The target is ribosome-binding factor A from Sulfurimonas sp.

Target sequence: MTEAQIKLKRTESVLLELVPKALGQMNDKRLHELDILEVKCSRGKSDAKVYINPHQLKEQEKRDYLKLLRKARPIVETFCLKDQGWYRCPTFTFEFDEQLEKSKNIDDLFSKIAKRNKDEEEA

Starting antibody Fv, numbered sequentially along each chain: VH: EVQLVESGAEVKKPGSSVKVSCMASGGTLSKYYVSWVRQAPGQGLEWMGGIIIKVGYTNYAQKFQGRVTITADASTSTVYMELSSLRSEDTAVYYCARDLKPVGPPGGGYGMDVWGQGTTVTVSS VL: QSALTQPASLSGSPGQSITISCSGSSSDVVGLDHVSWYQQHPGKAPKLIIYDVSKRPSGVSDRLSGSKSGTTASLTISGLQAEDEADYYCSSLDYDLNLVFGGGTKLTVL

Backbone model:
Amino acid sequence: MTEAQIKLKRTESVLLELVPKALGQMNDKRLHELDILEVKCSRGKSDAKVYINPHQLKEQEKRDYLKLLRKARPIVETFCLKDQGWYRCPTFTFEFDEQLEKSKNIDDLFSKIAKRNKDEEEA
Amino acid sequence: EVQLVESGAEVKKPGSSVKVSCMASGGTLSKYYVSWVRQAPGQGLEWMGGIIIKVGYTNYAQKFQGRVTITADASTSTVYMELSSLRSEDTAVYYCARDLKPVGPPGGGYGMDVWGQGTTVTVSS
Amino acid sequence: QSALTQPASLSGSPGQSITISCSGSSSDVVGLDHVSWYQQHPGKAPKLIIYDVSKRPSGVSDRLSGSKSGTTASLTISGLQAEDEADYYCSSLDYDLNLVFGGGTKLTVL
């Protein structure tokens, strides 16, 4: 793994820790319940995609949460700046992880057939 | 059209401090990142640090950490840079500059689109 | 010594095109998605001419264009004029998200 790749993964890990903290400090309790699964930065760190667990949300609920997150975005970005001392924070985009939703349905099927098993997918 | 006007030239002795001001007219600084950039004679541009007044955020380049302090007065749309423990190698032109992207709205990009005229600081023994 | 390397000087004739390079190492700068370019005439403050690799601020001539390929960003000036004689700086972020400037390029129009 190159030095650049290591630094990018460190930034992603830092943001994965900070984004939930920032959301948890806001007054709107709906933001506190979001499960942040992953943060993926662009190679230039100009953008960061924040993936959220879609867990049983209806499509309208997902749209409503995304509207709320877009309004919260500057506050989340400012929180990360203050914590890290950066010149610029990556611009956040919030998405529900549709691949996890698909994957969870498959895991639920395996759970019903066999308990106590590893369903390991390499990242 | 927004303009940035800096304070006048300074001549300082080694070991002293200098405080340069940068005042906006025709626009606002409060929600923008405002940077201080210096340029020693015959040299390139060097970023020193910056401030976002509205959210109370400052940050400094590691080289200047501990010697530079950036403050602001929102009521007068003025940003200040104070550099302490001056040495001869601090002789430079000091610019303030506003980044084109405000904090808040999505979109936009990075770049310092409005610059002050520069303040010459001479540190002579 | 800068993490962004520019040629120290370049020259071109009026009417020609010239390209100024800005190269980052893969370990020192992020992927050049936020490259900006500044033009500085003697005794004047820098002027932003390109941001986000290829975008021009309002009032900047379309003779100036920016691009990138790999770890190199480029500023191209077509139809060179005497007024293009200036110092040019690229800028981007390092991997710690700090602002860095290239060392600058003196462009002479002969």

All structures here are generated by a model, and all effects on binding are predicted from them rather than measured.

## Variant 1

What does heavy Asn59Gly + light Leu97Arg do? Heavy Asn59 hydrogen-bonds to the target's backbone at Gly85 and Trp86. Light Leu97 lies against target Lys45, Trp86 and Pro90 and bonds backbone to backbone with Tyr87.

The pair is predicted to be severely damaging, and the starting design remains the incumbent. No reliable complex emerges. Glycine has no side chain to make those bonds, and arginine may be repelled by target Lys45.

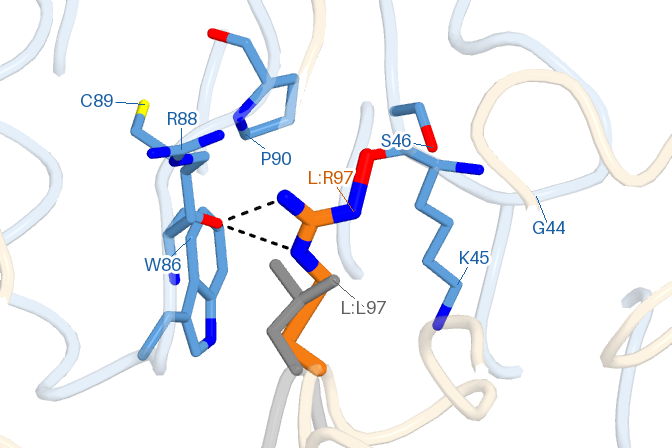
Light Leu97Arg near target Lys45, Trp86 and Pro90, with the old side chain gray, the new one orange and the target blue. These views use one predicted model apiece and draw its polar contacts as dashes; the text goes by what most predictions agree on, which may be fewer bonds.

## Variant 2

How does heavy Val55Thr + heavy Asn59Met fare? Val55 rests on target Thr78 and its backbone bonds to Lys82, while Asn59 holds the Gly85–Trp86 backbone.

This variant is far less likely to bind, by the model, which cannot place it with confidence. Threonine keeps valine's shape but adds polarity; methionine lacks asparagine's hydrogen-bonding amide. Either could be responsible.

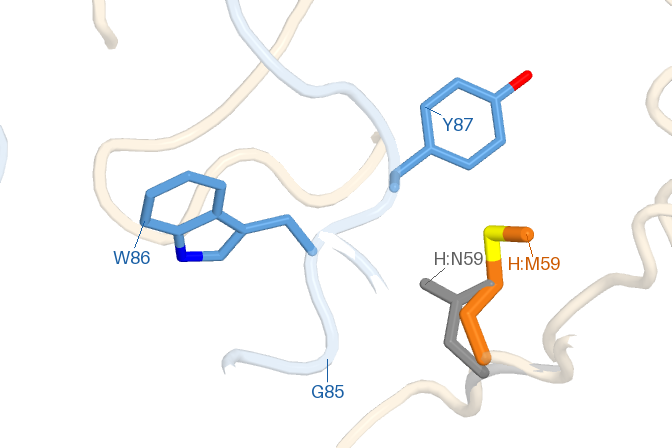
Heavy Asn59Met beside target Gly85, Trp86 and Tyr87.

## Variant 3

What follows from heavy Asn59Ile + light Asp33Ser? Heavy Asn59 bonds to the target backbone, whereas light Asp33 only grazes target Gly44 and Ser46.

Binding is predicted to weaken sharply, with no trustworthy pose. Three failures now share the loss of heavy Asn59, suggesting that its amide matters, though it never changes alone.

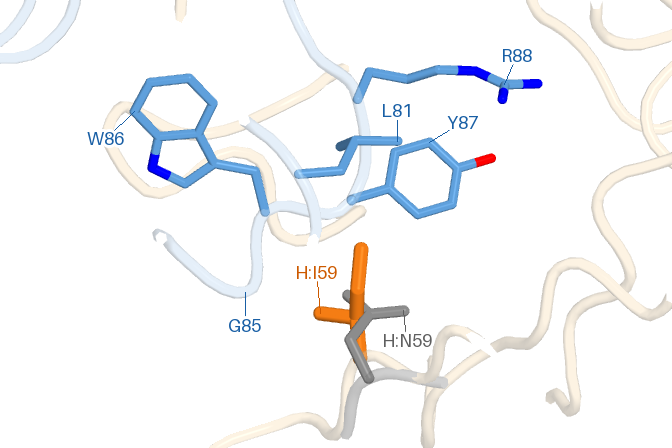
Heavy Asn59Ile laid onto the incumbent's pose, near target Gly85, Trp86 and Tyr87.

## Variant 4

How does heavy Pro105Ala + light Gly31Asp compare? Heavy Pro105, in CDR-H3, has no consistent target contact, and light Gly31, in CDR-L1, brushes target Arg43 and Gly44.

The variant comes out ahead in the prediction and becomes the incumbent. Light Asp31 sits against target Gly44 and Ser46 and hydrogen-bonds to Ser46, while heavy Ala105 skims target Arg73. Light Leu93 gains contact with target Arg88, though some contacts with target Lys7, Lys45 and Arg73 disappear. An acid plausibly suits this basic loop, but either mutation could contribute.

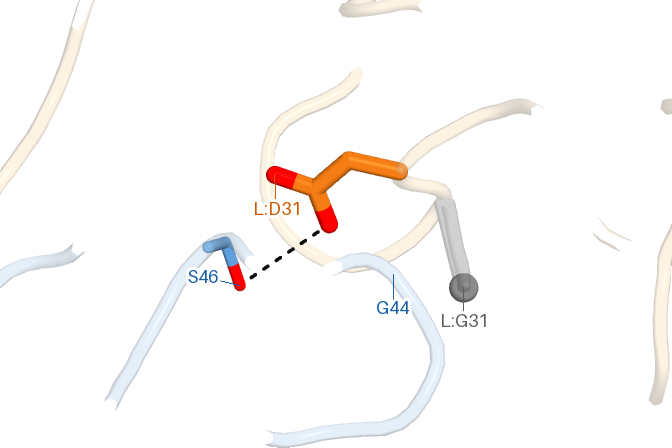
Light Gly31Asp beside target Gly44 and Ser46, with the old binder laid onto the new pose.

## Variant 5

What happens with heavy Tyr57Asn + light Tyr95Phe? Heavy Tyr57, in CDR-H2, covers target Leu81, Lys82 and Gly85 and bonds to the Gly85–Trp86 backbone. Light Tyr95 touches and hydrogen-bonds to target Lys7, and its backbone bonds to Lys45.

The pair is expected to reduce affinity greatly, and the model settles on no arrangement. Phenylalanine drops only a hydroxyl, whereas asparagine gives up a whole ring, making the heavy mutation the likelier cause.

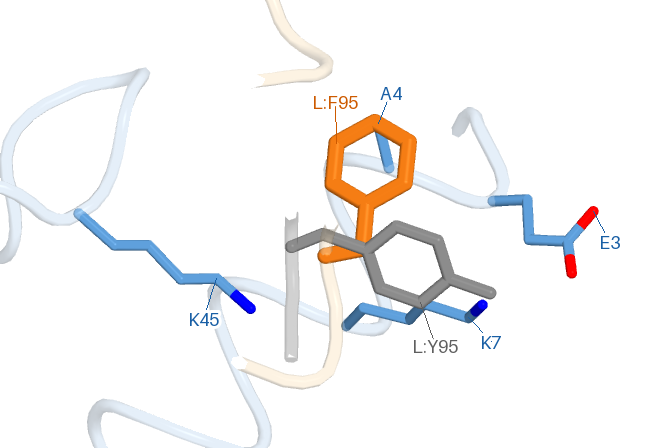
Light Tyr95Phe near target Ala4, Lys7 and Lys45.

## Variant 6

Where does heavy Tyr110Pro + light Leu93Arg stand? Heavy Tyr110 leans on target Arg88, and light Leu93 on target Tyr87 and Arg88.

It falls far behind in the prediction, without a credible complex. Proline removes a ring and may distort CDR-H3, while the new arginine probably puts positive charge beside target Arg88.

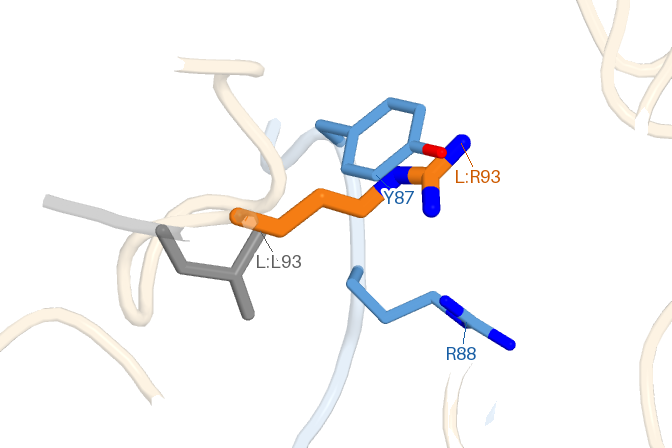
Light Leu93Arg laid onto the incumbent's pose, beside target Tyr87 and Arg88.

## Variant 7

What is the effect of heavy Gly109His + light Leu97Val? The backbone of heavy Gly109 bonds to target Arg88. Light Leu97 nestles among target Lys45, Trp86 and Pro90, with backbone bonds to Tyr87 and Arg88.

The change is predicted to be highly damaging, leaving the pose uncertain. Histidine may crowd the CDR-H3 loop, and valine, though hydrophobic, may be too short to fill leucine's place.

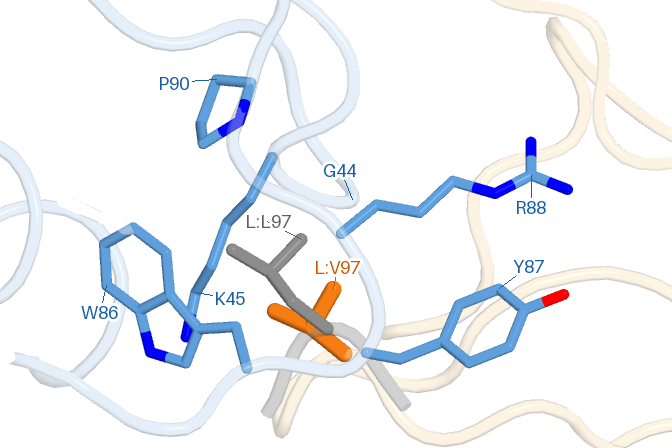
Light Leu97Val among target Lys45, Trp86, Tyr87 and Pro90.

## Variant 8

How does the model judge heavy Tyr33Val + heavy Ile52Tyr? Tyr33 contacts target Tyr87, and Ile52 lightly touches target Leu81.

The variant is less likely to bind, by the model. Heavy Val33 still meets target Tyr87, and heavy Tyr52 grazes target Thr78. Heavy Val55 loses its bond to target Lys82, heavy Asn59 switches from target Trp86 to Gly85, and heavy Lys101 nears the like-charged target Arg88. The bulkier residue 52 may unsettle CDR-H2, or the smaller residue 33 may fit less snugly.

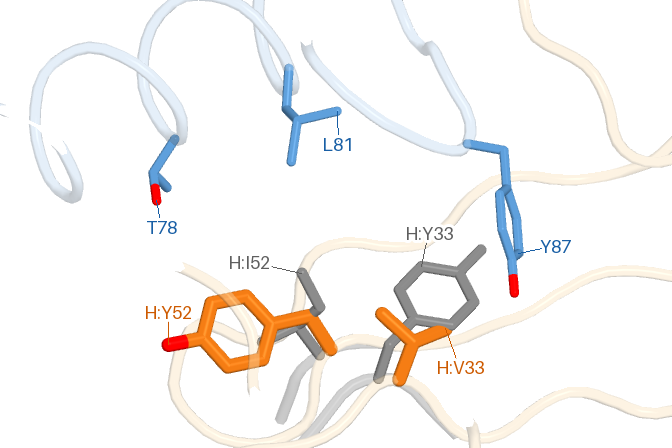
Heavy Tyr33Val + heavy Ile52Tyr near target Thr78, Leu81 and Tyr87.

## Variant 9

What comes of heavy Gly56Asp + light Tyr95Phe? Heavy Gly56 makes no regular target contact. Light Tyr95 bonds to target Lys7 and, through its backbone, to Lys45.

The pair is expected to enhance affinity and is carried forward. Light Phe95 loses the Lys7 hydrogen bond but lies against target Ala4, Lys7 and Lys45, keeping its backbone bond. Heavy Asp56 just reaches target Lys82, and light Leu93 leaves target Arg88. Charge attraction or better nonpolar packing could explain the gain. This also points to heavy Tyr57Asn as the problem in variant 5.

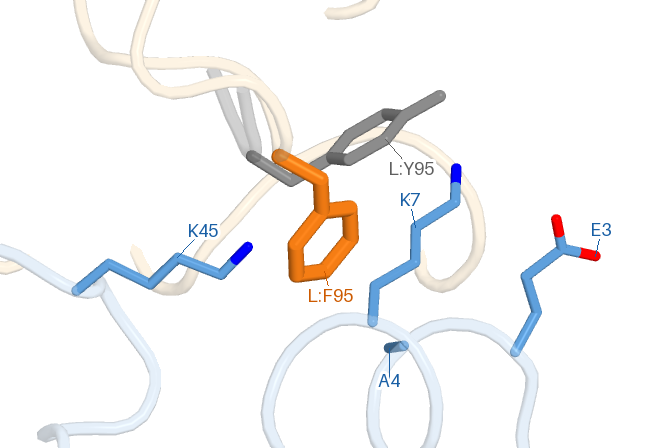
Light Tyr95Phe with target Glu3, Ala4, Lys7 and Lys45.

## Variant 10

What does heavy Tyr110Phe + light Leu99Tyr bring? Heavy Tyr110 rests against target Arg88, and light Leu99 against target Tyr87.

A steep loss of binding is predicted, and no dependable pose remains. The larger light residue may crowd target Tyr87, or the heavy tyrosine's hydroxyl may matter in a way its contacts do not reveal.

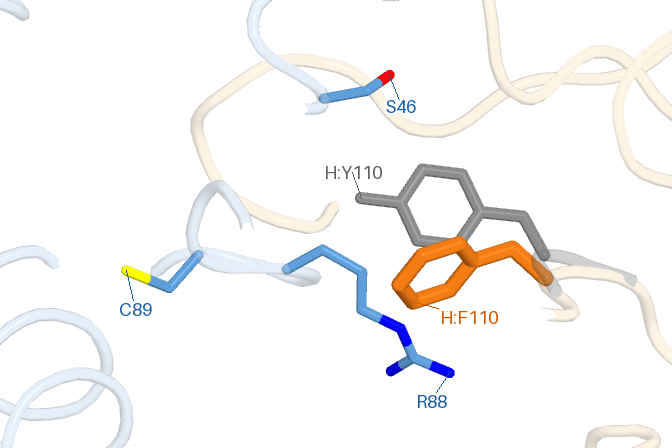
Heavy Tyr110Phe laid onto the incumbent's pose, near target Ser46, Arg88 and Cys89.

## Variant 11

How does heavy Tyr57Glu + heavy Asn59Gln perform? Tyr57 spans target Leu81, Lys82 and Gly85, and both residues bond to the target backbone around Trp86.

By the model, binding becomes much less likely, with no convincing placement. Glutamate cannot supply a ring's broad surface, and glutamine may hold its amide too far out.

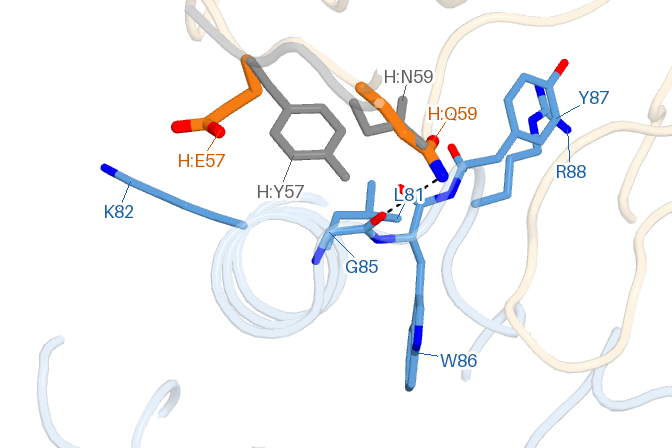
Heavy Tyr57Glu + heavy Asn59Gln near target Leu81, Lys82, Gly85 and Trp86.

## Variant 12

What about heavy Ser35Leu + heavy Tyr57Arg? Ser35 is at the edge of contact with target Tyr87, while Tyr57 bonds to the target backbone at Leu81 and Trp86.

This pair comes out far behind in the prediction, its binding mode unresolved. Leucine may overfill the space by target Tyr87, and arginine trades an aromatic ring for positive charge near target Lys82.

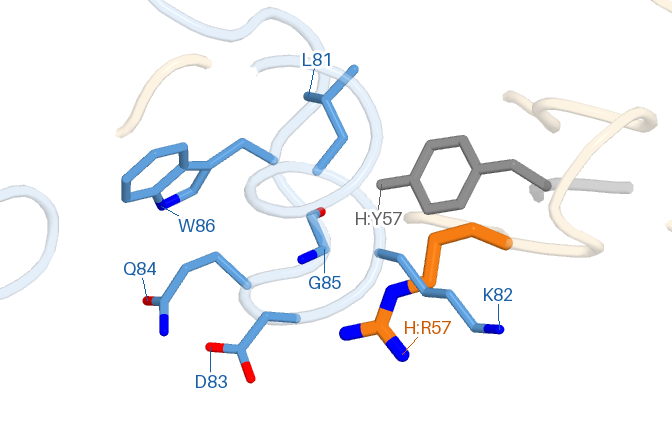
Heavy Tyr57Arg near target Leu81, Lys82, Gly85 and Trp86.

## Variant 13

What happens under heavy Tyr33Phe + light Phe95Tyr? Heavy Tyr33 meets target Tyr87, and light Phe95 touches target Ala4, Lys7 and Lys45.

The variant is predicted to weaken binding. Both new rings keep the old contacts, and light Asp33 even moves away from the like-charged target Asp47, so the contacts do not explain the decline.

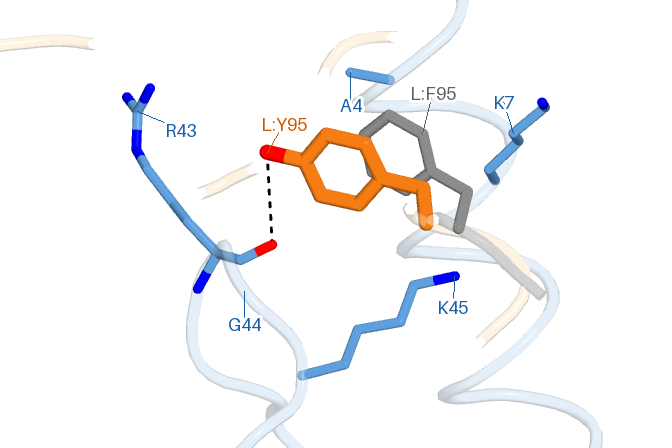
Light Phe95Tyr near target Ala4, Lys7 and Lys45.

## Variant 14

How does heavy Tyr57Leu + light Leu97Lys turn out? Heavy Tyr57 lies over target Leu81, Lys82 and Gly85, and light Leu97 against target Lys45, Trp86 and Pro90.

Affinity is expected to drop heavily, and the model finds no firm pose. Leucine lacks tyrosine's flat ring and hydroxyl, while lysine brings charge to a largely nonpolar contact beside target Lys45.

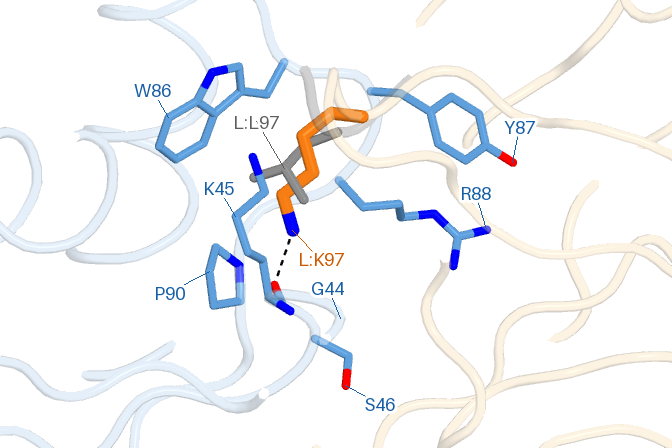
Light Leu97Lys among target Lys45, Trp86 and Pro90.

## Variant 15

What results from heavy Tyr33Phe + heavy Asp56Arg? Tyr33 adjoins target Tyr87, and Asp56 brushes target Lys82.

The prediction puts it behind the incumbent. Heavy Phe33 keeps its contact, but heavy Arg56 has no lasting partner, perhaps because target Lys82 repels it. Tyr33Phe also appears in variant 13, so the missing hydroxyl could matter too.

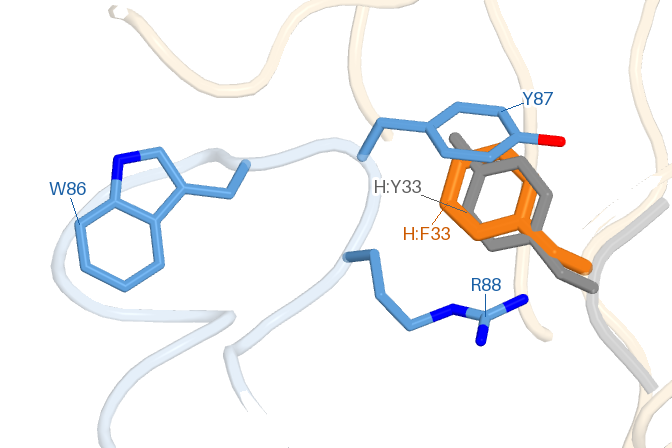
Heavy Tyr33Phe near target Trp86, Tyr87 and Arg88.

## Variant 16

How does light Asp28Trp + light Asp33Leu fare? Asp28 skims target Lys7, and Asp33 sits near the like-charged target Asp47.

The pair is predicted to be very damaging, with no reliable complex. Replacing two acids with hydrophobic bulk probably suits this mostly basic, polar surface poorly.

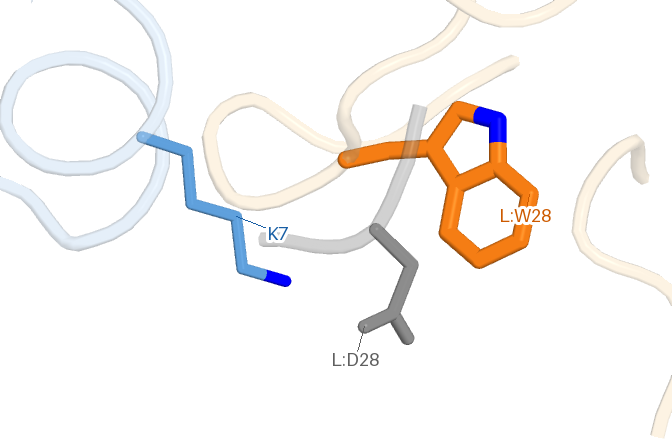
Light Asp28Trp laid onto the incumbent's pose, near target Lys7.

## Variant 17

What does light Asp31Tyr + light Asp33Glu do? In the incumbent, Asp31 forms a salt bridge with target Arg43, and Asp33 lies close to target Asp47.

The variant is predicted to strengthen binding and becomes the incumbent. Light Tyr31 gives up the salt bridge but rests against target Arg43. Light Glu33, still near target Asp47, hydrogen-bonds to target Ser42 and Ser46 and to the backbone of Arg43, Gly44 and Ser46. Glutamate's extra reach plausibly lets it engage the whole loop, although the tyrosine may share the credit.

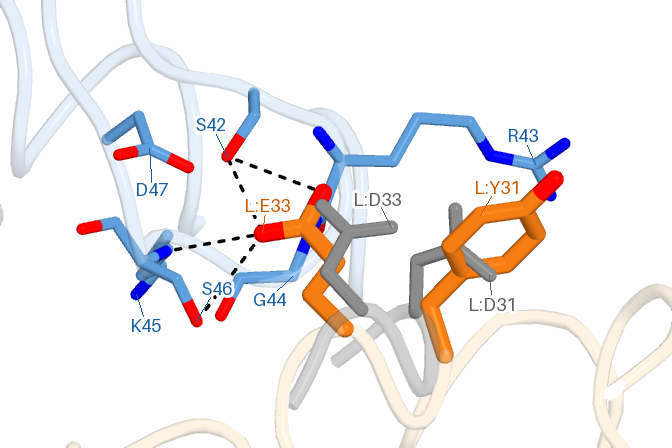
Light Asp31Tyr + light Asp33Glu along target Ser42 to Asp47.

## What the target wants

Variant 17 is the best design overall, far ahead of the start in the prediction and with a confidently modelled interface. It carries heavy Gly56Asp + heavy Pro105Ala + light Gly31Tyr + light Asp33Glu + light Tyr95Phe.

Final sequence: VH: EVQLVESGAEVKKPGSSVKVSCMASGGTLSKYYVSWVRQAPGQGLEWMGGIIIKVDYTNYAQKFQGRVTITADASTSTVYMELSSLRSEDTAVYYCARDLKPVGAPGGGYGMDVWGQGTTVTVSS VL: QSALTQPASLSGSPGQSITISCSGSSSDVVYLEHVSWYQQHPGKAPKLIIYDVSKRPSGVSDRLSGSKSGTTASLTISGLQAEDEADYYCSSLDFDLNLVFGGGTKLTVL

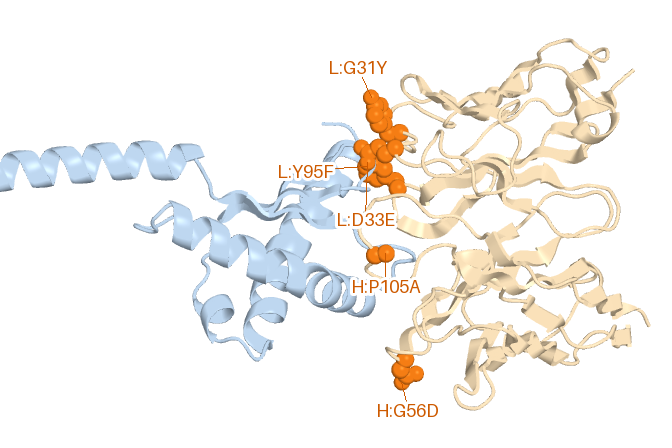
The final complex, with the target pale blue, the binder pale orange and side chains that differ from the start as orange spheres.

Because mutations come in pairs, individual preferences are inferences. The predictions favor preserving the grip on the target's Gly85–Pro90 loop. Heavy Tyr33, Trp47 and Tyr110 and light Leu93 and Leu99 surround target Tyr87 with aromatic and aliphatic side chains, and heavy Asp99 hydrogen-bonds to it. Heavy Tyr57 supplies a ring and, with the short amide of heavy Asn59, bonds to the loop's backbone, while light Leu97 fills the space by target Trp86 and Pro90. Every variant altering heavy 57, 59 or 110 or light 97 falls far behind.

The predicted gains come at the edges: a long acid at light 33 for the target's Ser42–Ser46 loop, tyrosine at light 31 against target Arg43, phenylalanine at light 95 by target Ala4 and Lys7, and an acid at heavy 56 near target Lys82. The predictions favor avoiding new positive charge near the target's lysines and arginines, extra bulk around its Tyr87, and hydrophobic replacements for light Asp28 and the acid at light 33.